# Fitting an antibody to the surface of an acylphosphatase

A surface that mixes helices, strands and a loop poses a problem in chemical matching. Nonpolar side chains need cover, while charges and backbone groups need partners to replace the water that binding displaces. Here that surface belongs to an acylphosphatase from an unclassified Reichenbachiella, and the binder is an antibody Fv. All structures and outcomes below are model predictions, untested by experiment.

Target sequence: MSSMEIGKSIIVKGKVQGVFFRASTYEVAERLGLTGWVMNRPDGSVEIEAHGDVADLAELVVWCGTGSEFSHVEEVVASDLLYEPSYDTFEIRY

Starting binder: VH: QVQLVQSGAEVKKPGASVKVSCRASGYTVTDSVISWVRQAPGQGLEWMGWILAKKRVKDYSQKLQGRVTMTTDTSTNTVYMELRTLQSDDTAVYYCARDTYSDYYGYYYSSMDVWGQGTTVTVSS VL: DVVMTQSPLSLPVTLGQPASISCRSSQSYQDSRGKTDLNWFQQGPGQSPRRLIYKISERSSGVPDRFSGSGSGTDFTLKISRVEAEDVGVYYCMQNPGFLPTFGGGTKVEIK

Here is the predicted structure of the unmutated complex.
């Protein structure tokens, strides 16, 4: 079984802080075997960098449009990373 | 019958913006992914990005990140692509195309099975 | 990234004769089901592209059976068993791993 690994930068806007969005992202990323991080930004958005199989990353990006149970997602914008990240785990950054 | 009908040709100056529409008929546009693809004169096909309107998710090609915005108007069953800060090498025919997404498998089954007729954008000084 | 390389770039053919177009990907890709979704598109002069083949060998609705696709791994082929006048145009292969469409450079088919 072959896979294509890439990195994605994802910005999530809406009511996405204080609603367990980062914790939910962590759970999804772990299930998908992705590495990287998720953090709250000062402007109220959530920022994610993730690396792994291209199909698993697509699933994460699409999931961000749903978000956590109490979130209200208004927009998700993704793009490929310019660099190849070297993360061992997926972590929540504070 | 499923169709994608695009807005008409545009002539622009460098530095301007263009907004191309893609209206779906025969199905609800939020039920699919819409990709945008452009083709410079005499050149091949270049993917620009896609939008999944149902989930408000967009993925832009790295080359165009920062200059492109894709939006949806669900009341008119229409997707828009806006390209800003136009340069002469943005002269191309711009296409919208329908992709299929399956929630059950998290991956694509039917790539670009329906295409719009194309919108010619000419950028000249 | 996956690079899709087509050959030949230009293919002059005689009406009624077969034509064969090659597409090679820089790396093998399979989805979660172990399948490769290799697509072929036909673009006639002044027209938008039309999908001919998906999943390597499946003909799209309305596509004549003179078109066939084959291949595996990194090597794929589109064949036209008997070229007709309406077959002129540019043919593109494409894979769409994780909604990241990657097109070949195209093969222009012309009648001699």
């Amino acid at each position: 079984m072959s896979s294509m690994e890439i990195g994605k930068s994802i910005i999530v806007k809406g009511k996405v802080q204080g609603v367990f969005f980062r914790a939910s992202t962590y759970e999804v990323a772990e299930r998908l075997g992705l590495t990287g991080w998720v953090m709250n930004r000062p402007d109220g958005s959530v920022e994610i960098e993730a690396h792994g199989d291209v199909a698993d990353l697509a699933e994460l990006v699409v999931w961000c449009g749903t978000g956590s149970e109490f979130s209200h997602v208004e927009e998700v914008v993704a793009s490929d990373l310019l660099y190849e990240p070297s993360y061992d785990t997926f972590e929540i950054r504070y | 019958q499923v169709q994608l009908v695009q807005s008409g040709a545009e002539v622009k100056k460098p530095g301007a913006s263009v907004k191309v529409s893609c209206r779906a008929s025969g199905y609800t546009v939020t039920d699919s992914v819409i990709s945008w693809v452009r083709q410079a004169p005499g050149q091949g096909l270049e993917w620009m990005g896609w939008i999944l309107a149902k989930k408000r998710v967009k993925d832009y090609s790295q080359k165009l990140q920062g200059r492109v915005t894709m939006t949806t108007d669900t009341s008119t069953n229409t997707v828009y692509m806006e390209l800003r800060t136009l340069q002469s090498d943005d002269t191309a025919v711009y296409y919208c195309a329908r992709d299929t997404y399956s929630d059950y498998y998290g991956y694509y089954y039917s790539s670009m099975d329906v295409w719009g007729q194309g919108t010619t954008v000419t950028v000249s000084s | 990234d996956v690079v899709m390389t087509q050959s030949p770039l230009s293919l002059p053919v005689t009406l009624g004769q077969p034509a064969s177009i090659s597409c090679r990907s820089s790396q093998s890709y399979q989805d979660s089901r172990g399948k490769t979704d290799l697509n072929w598109f036909q673009q006639g002069p002044g027209q938008s592209p039309r999908r001919l083949i998906y999943k390597i060998s499946e003909r799209s609705s309305g596509v004549p059976d003179r078109f066939s696709g084959s291949g595996s791994g990194t090597d794929f082929t589109l064949k036209i068993s008997r070229v007709e006048a309406e077959d002129v145009g540019v043919y593109y292969c494409m894979q769409n791993p994780g909604f990241l469409p990657t097109f070949g450079g195209g093969t222009k088919v012309e009648i001699k």

H: and L: mark the binder's heavy and light chains, and target residues carry no prefix. Numbering is sequential along each chain. Each design modifies, and is compared with, the best so far, called the incumbent.

## Design 1

The L:Gly98 to Phe variant is predicted to be a weaker binder than the incumbent. In CDR-L3, glycine only grazes the helical residues Val54, Ala55 and Ala58. The ring packs against Val54 and Ala55, and contacts form elsewhere, but H:Leu52 and H:Tyr101 lose Val62. The added bulk may unseat the heavy chain.

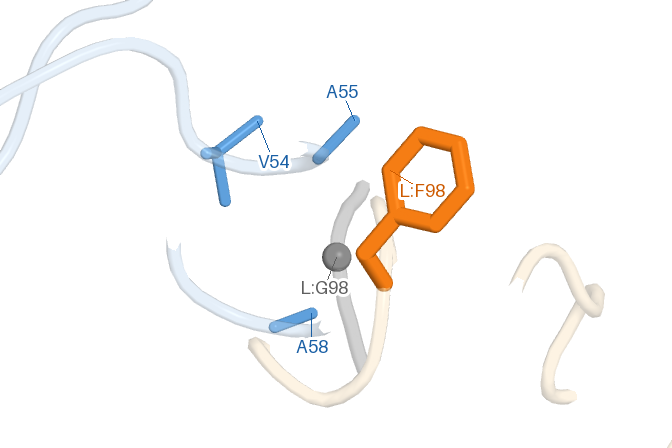
L:Gly98 to Phe beside Val54, Ala55 and Ala58, with the old side chain gray, the new one orange and target residues blue. The close-ups each come from a single predicted structure, whose polar contacts are dashed; only those that persist from model to model count as bonds in the text.

## Design 2

With H:Lys55 to Tyr and H:Asp59 to Tyr in CDR-H2, the mutant should, by prediction, bind less avidly. H:Tyr55 keeps Val62 and adds Gly65. H:Asp59 forms a salt bridge with Lys8 but lies near the like-charged Asp80, whereas tyrosine hydrogen-bonds to both. Losing the bridge, or H:Val57's contact with Val61, may outweigh that relief, although neither substitution is tested alone.

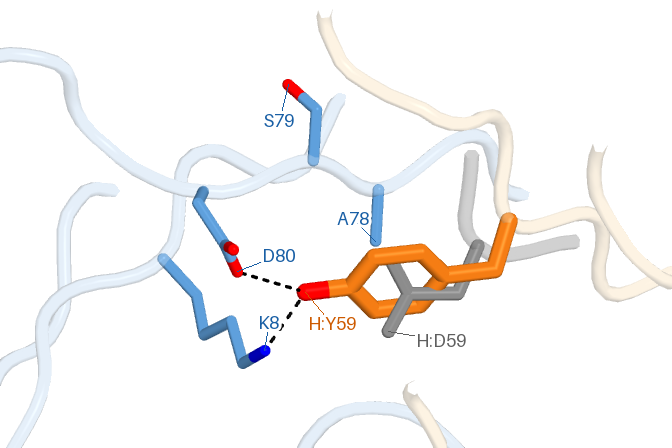
H:Asp59 to Tyr with Lys8, Ala78, Ser79 and Asp80.

## Design 3

Combining L:Gln30 to Val with L:Gly98 to Pro gives a binder predicted to be on par with the incumbent, which stays. Valine in CDR-L1 brushes Met1 and Ser2, as glutamine does. Proline rests against Ala55, and its compact ring may be easier to accommodate than phenylalanine's.

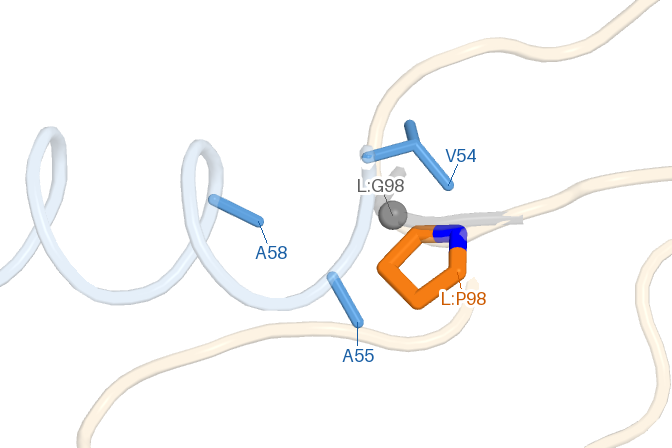
L:Gly98 to Pro with Val54, Ala55 and Ala58.

## Design 4

Introduced together, L:Ser28 to Lys and L:Gly98 to Asp produce a large predicted loss in binding. No reliable bound arrangement emerges. Lysine replaces a residue hydrogen-bonded to Ser2, and aspartate brings charge to a nonpolar patch, so either could be responsible.

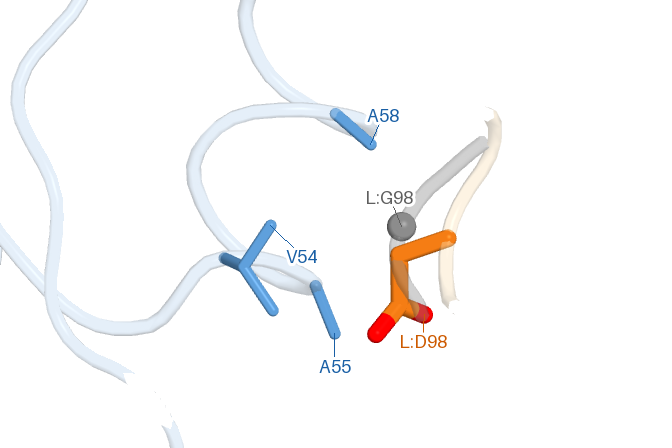
L:Gly98 to Asp with Val54, Ala55 and Ala58.

## Design 5

For H:Trp50 to Val with H:Arg56 to Asn, predicted affinity holds steady, and the incumbent remains. Tryptophan's marginal contact with Val61 disappears. Asparagine trades arginine's packing against Glu74 for a hydrogen bond to that residue's backbone. The main-chain bond to Val76 survives, suggesting that this position works largely through its backbone.

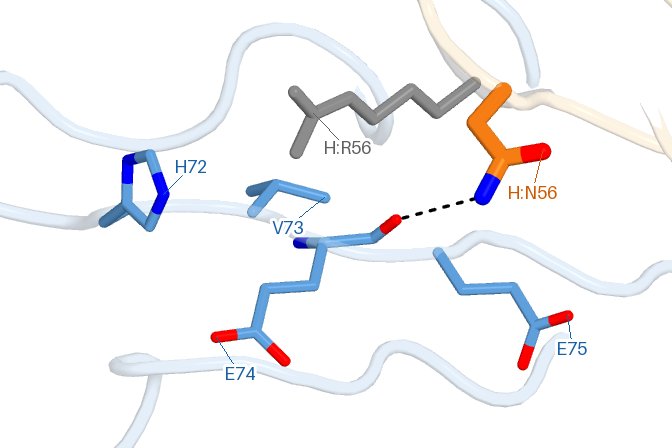
H:Arg56 to Asn with His72, Val73, Glu74 and Glu75.

## Design 6

The H:Gly106 to Pro variant is predicted to be a stronger binder and becomes the incumbent. Neither residue holds a steady target contact, and H:Tyr101 even loses Val62. Proline restricts backbone rotation, so it may steady CDR-H3 in a useful shape.

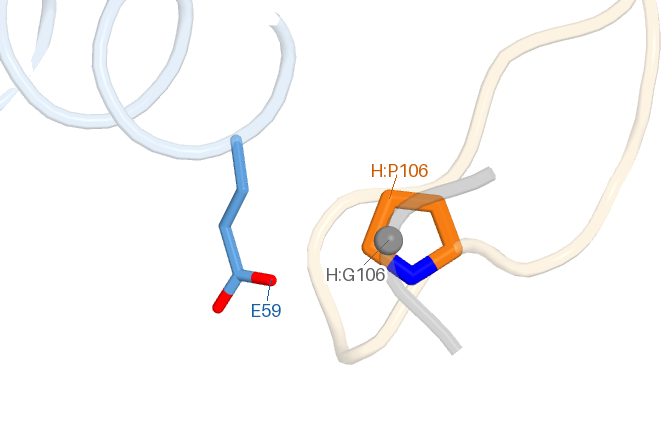
H:Gly106 to Pro with Glu59.

## Design 7

The mutant carrying H:Val57 to Phe, H:Lys58 to His, L:Ser28 to Asn and L:Gln30 to Thr is expected to bind far less avidly. Its placement on the target is uncertain. In the incumbent, H:Val57 fits against Val61 and Val76, H:Lys58 pairs with Glu75, L:Ser28 bonds to Ser2, and L:Gln30 skims the amino terminus. Crowding or a lost salt bridge is plausible, but the causes cannot be separated.

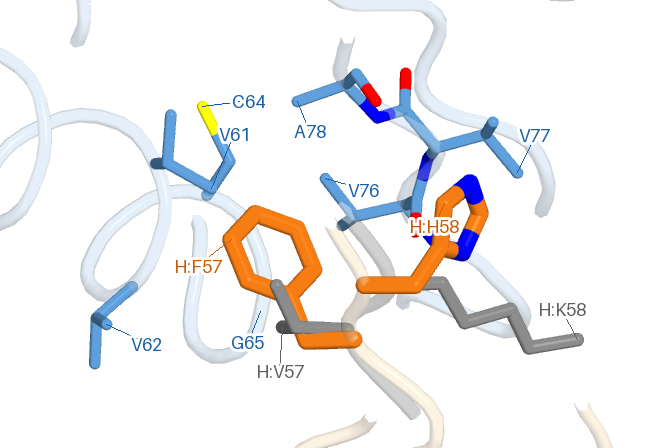
H:Val57 to Phe and H:Lys58 to His, laid onto the earlier design's pose, with Val61, Val62, Gly65 and Val76 through Ala78.

## Design 8

H:Tyr108 to Ser leaves predicted binding level with the incumbent's and is not kept. Neither side chain makes lasting target contact, so this CDR-H3 ring appears dispensable.

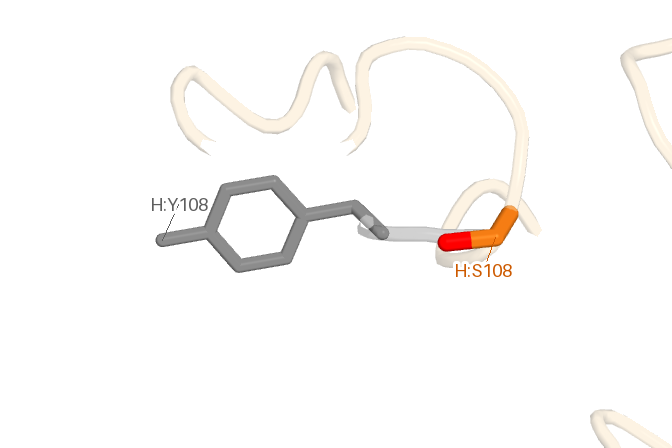
H:Tyr108 to Ser, with no target residue close enough to draw.

## Design 9

Introduced into the incumbent, L:Ser60 to Ala produces no net change in predicted binding and is set aside. This CDR-L2 position does not engage the target with or without its hydroxyl.

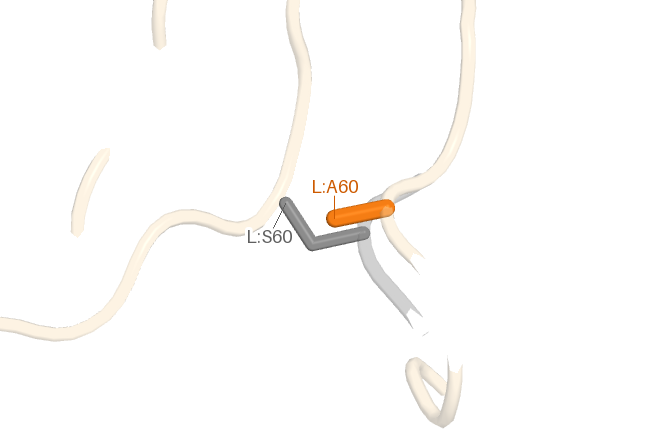
L:Ser60 to Ala, with no target residue in range.

## Design 10

For L:Pro101 to Val, predicted affinity declines. Neither residue binds the target directly, and light-chain neighbours actually gain contacts with Met4, Ile6 and Val54. The contacts do not explain the loss; proline may help hold CDR-L3 in shape.

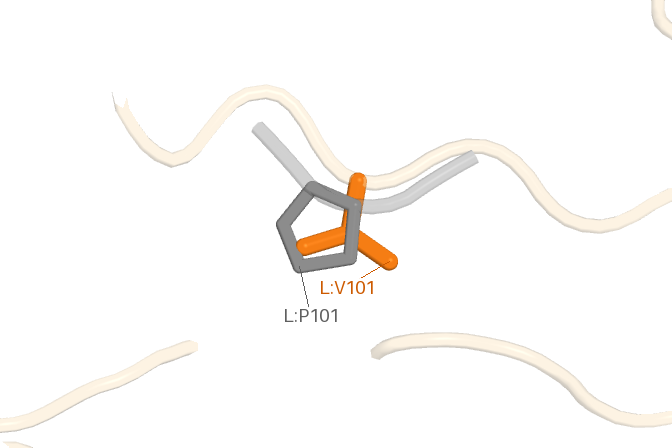
L:Pro101 to Val, with no target residue nearby.

## Design 11

The variant with H:Leu52 to Ile and H:Val57 to Ile is predicted to be a much weaker binder. H:Ile52 scarcely reaches Val62, against which leucine packs. H:Ile57 keeps Val76 but exchanges Val61 for Val62 and Gly65. Both substitutions preserve hydrophobicity, which suggests that branching or size matters at one or both positions.

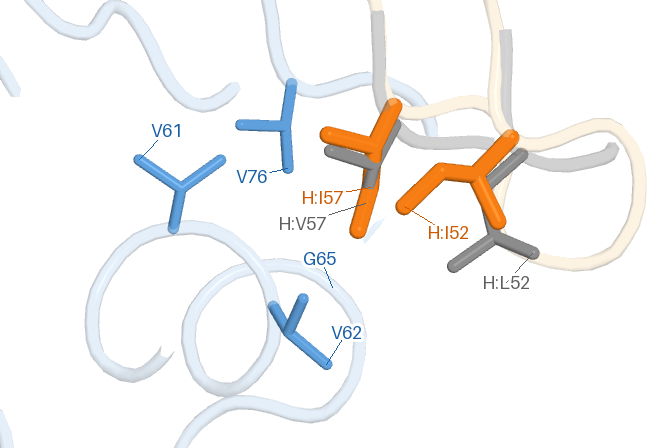
H:Val57 to Ile and H:Leu52 to Ile with Val61, Val62, Gly65 and Val76.

## Design 12

The L:Ile56 to Val mutant is expected to bind much as the incumbent does and is not retained. It shortens a CDR-L2 side chain that has no stable target contact before or after.

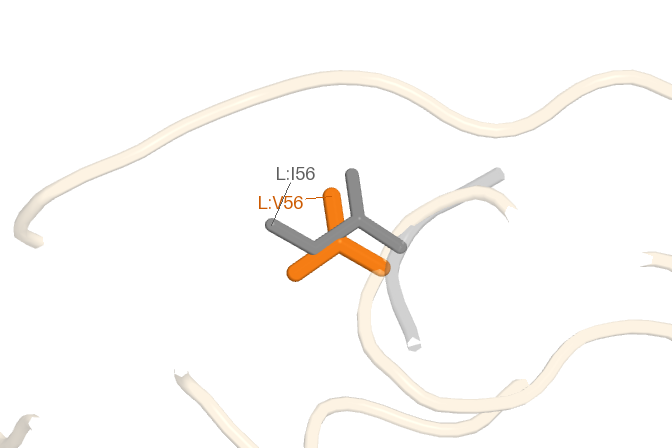
L:Ile56 to Val, with no target residue close enough to show.

## Design 13

H:Ala53 to Pro with L:Ser60 to Ala gives a binder predicted to be tighter, and both substitutions carry forward. Neither position contacts the target steadily, but L:Pro97 and L:Leu100 now pack against Val54. Since L:Ser60 to Ala alone is neutral, proline is the likelier contributor, perhaps by stiffening CDR-H2.

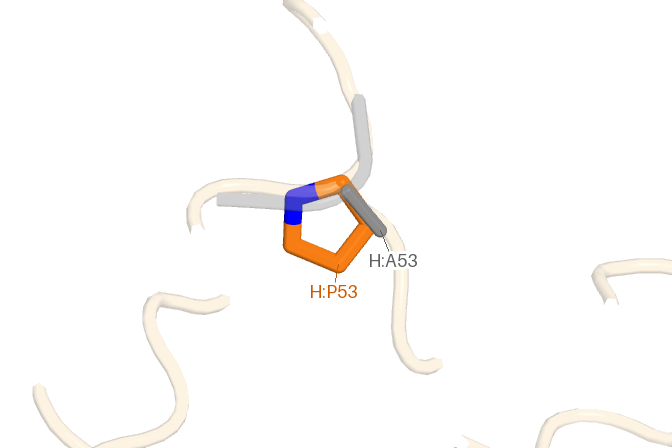
H:Ala53 to Pro, with no target residue in range.

## Design 14

Together, H:Val29 to Ile, H:Pro53 to Ala, H:Pro106 to Gly and L:Gln30 to Val produce a large predicted loss in binding. L:Val30 gains a main-chain bond to Ser2, but L:Tyr29 loses Met4 and L:Leu100 loses Val54. None of the new heavy-chain residues engages the target. Removing both recently added prolines is a plausible cause, although the other substitutions may contribute.

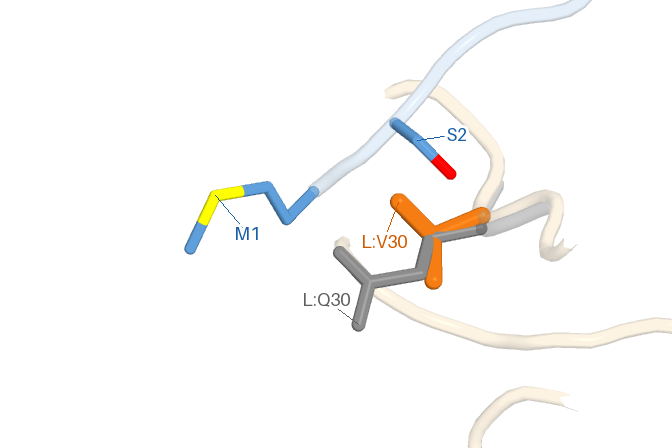
L:Gln30 to Val with Met1 and Ser2.

## Design 15

For H:Thr100 to Lys, H:Tyr105 to Gly, L:Lys35 to Asp and L:Phe99 to Leu combined, predicted affinity improves, making this the incumbent. These CDR-H3, CDR-L1 and CDR-L3 positions lack steady target contacts before and after, though L:Gln27 gains packing against Met4. The effect is presumably indirect and cannot be assigned to one substitution.

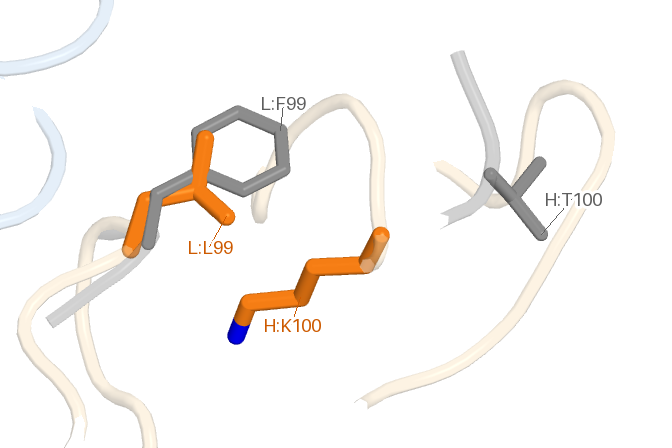
L:Phe99 to Leu and H:Thr100 to Lys, with no target residue nearby.

## Design 16

The L:Asp31 to Thr variant is predicted to be a weaker binder. Aspartate only brushes Met1, whereas threonine packs against Ala55 and the binder shifts. L:Ser32 gains hydrogen bonds to Asp53, but L:Tyr29 loses Ser3 and Val54, and L:Gln27 loses Met4. The new polar contacts apparently do not repay the lost packing.

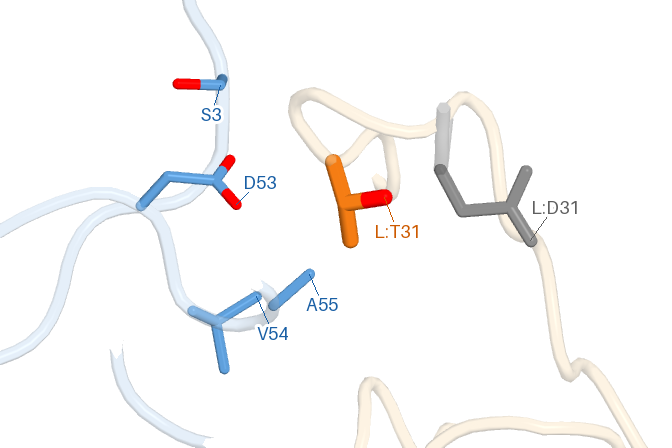
L:Asp31 to Thr with Ser3, Asp53, Val54 and Ala55.

## Design 17

The H:Tyr104 to Phe mutant should, by prediction, bind about as well as the incumbent, which stays. Neither ring in CDR-H3 contacts the target steadily, and a new hydrogen bond from L:Tyr29 to Asp53 brings no evident benefit.

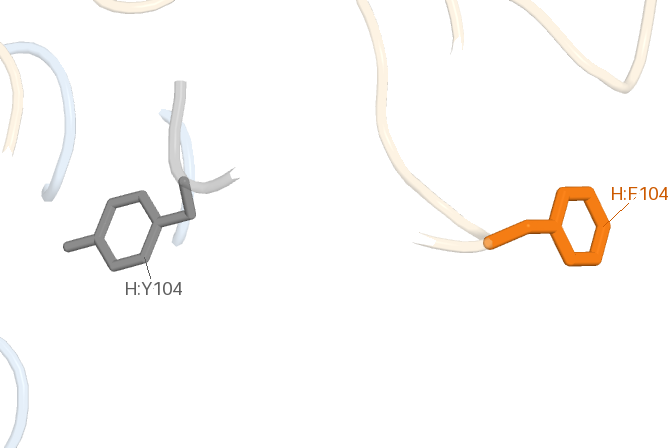
H:Tyr104 to Phe, with the old binder laid onto the new pose and no target residue in range.

## The final design

Design 15 is the best overall. It is predicted to bind far better than the starting antibody, through a confidently modelled interface. It carries H:Pro53, H:Lys100, H:Gly105, H:Pro106, L:Asp35, L:Ala60 and L:Leu99.

Final binder: VH: QVQLVQSGAEVKKPGASVKVSCRASGYTVTDSVISWVRQAPGQGLEWMGWILPKKRVKDYSQKLQGRVTMTTDTSTNTVYMELRTLQSDDTAVYYCARDKYSDYGPYYYSSMDVWGQGTTVTVSS VL: DVVMTQSPLSLPVTLGQPASISCRSSQSYQDSRGDTDLNWFQQGPGQSPRRLIYKISERASGVPDRFSGSGSGTDFTLKISRVEAEDVGVYYCMQNPGLLPTFGGGTKVEIK

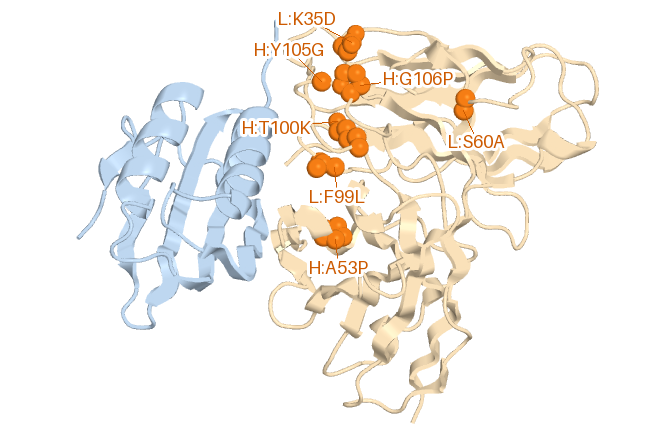
The final complex, with the target pale blue, the binder pale orange and side chains that differ from the start as orange spheres.

## What this target wants

The predictions favor a backbone paired with the target's strand: H:Arg56, H:Lys58 and H:Tyr60 make main-chain hydrogen bonds to Val76 and Ala78. Alongside, they favor a positive side chain at H:58 for Glu75 and a negative one at H:59 for Lys8, while H:56 appears tolerant. The nonpolar patch of Val61, Val62 and Val76 suits the particular shapes of H:Leu52 and H:Val57, with H:Lys55 reaching along the helix to Thr66.

On the light chain, the favored arrangement has L:Ser28 hydrogen-bonded to Ser2, and L:Tyr29, L:Pro97 and L:Leu100 covering the nonpolar surface of Met4 and Val54. L:98 is best kept compact and uncharged.

The predictions discourage reshaping the heavy chain's hydrophobic pair, giving up its salt bridges, or replacing L:Asp31 or L:Pro101, though some of these cautions rest on combined substitutions. Every retained change lies outside the main contacts, so the favored approach is to preserve those contacts and adjust the loops that support them, notably with proline at H:106 and probably H:53.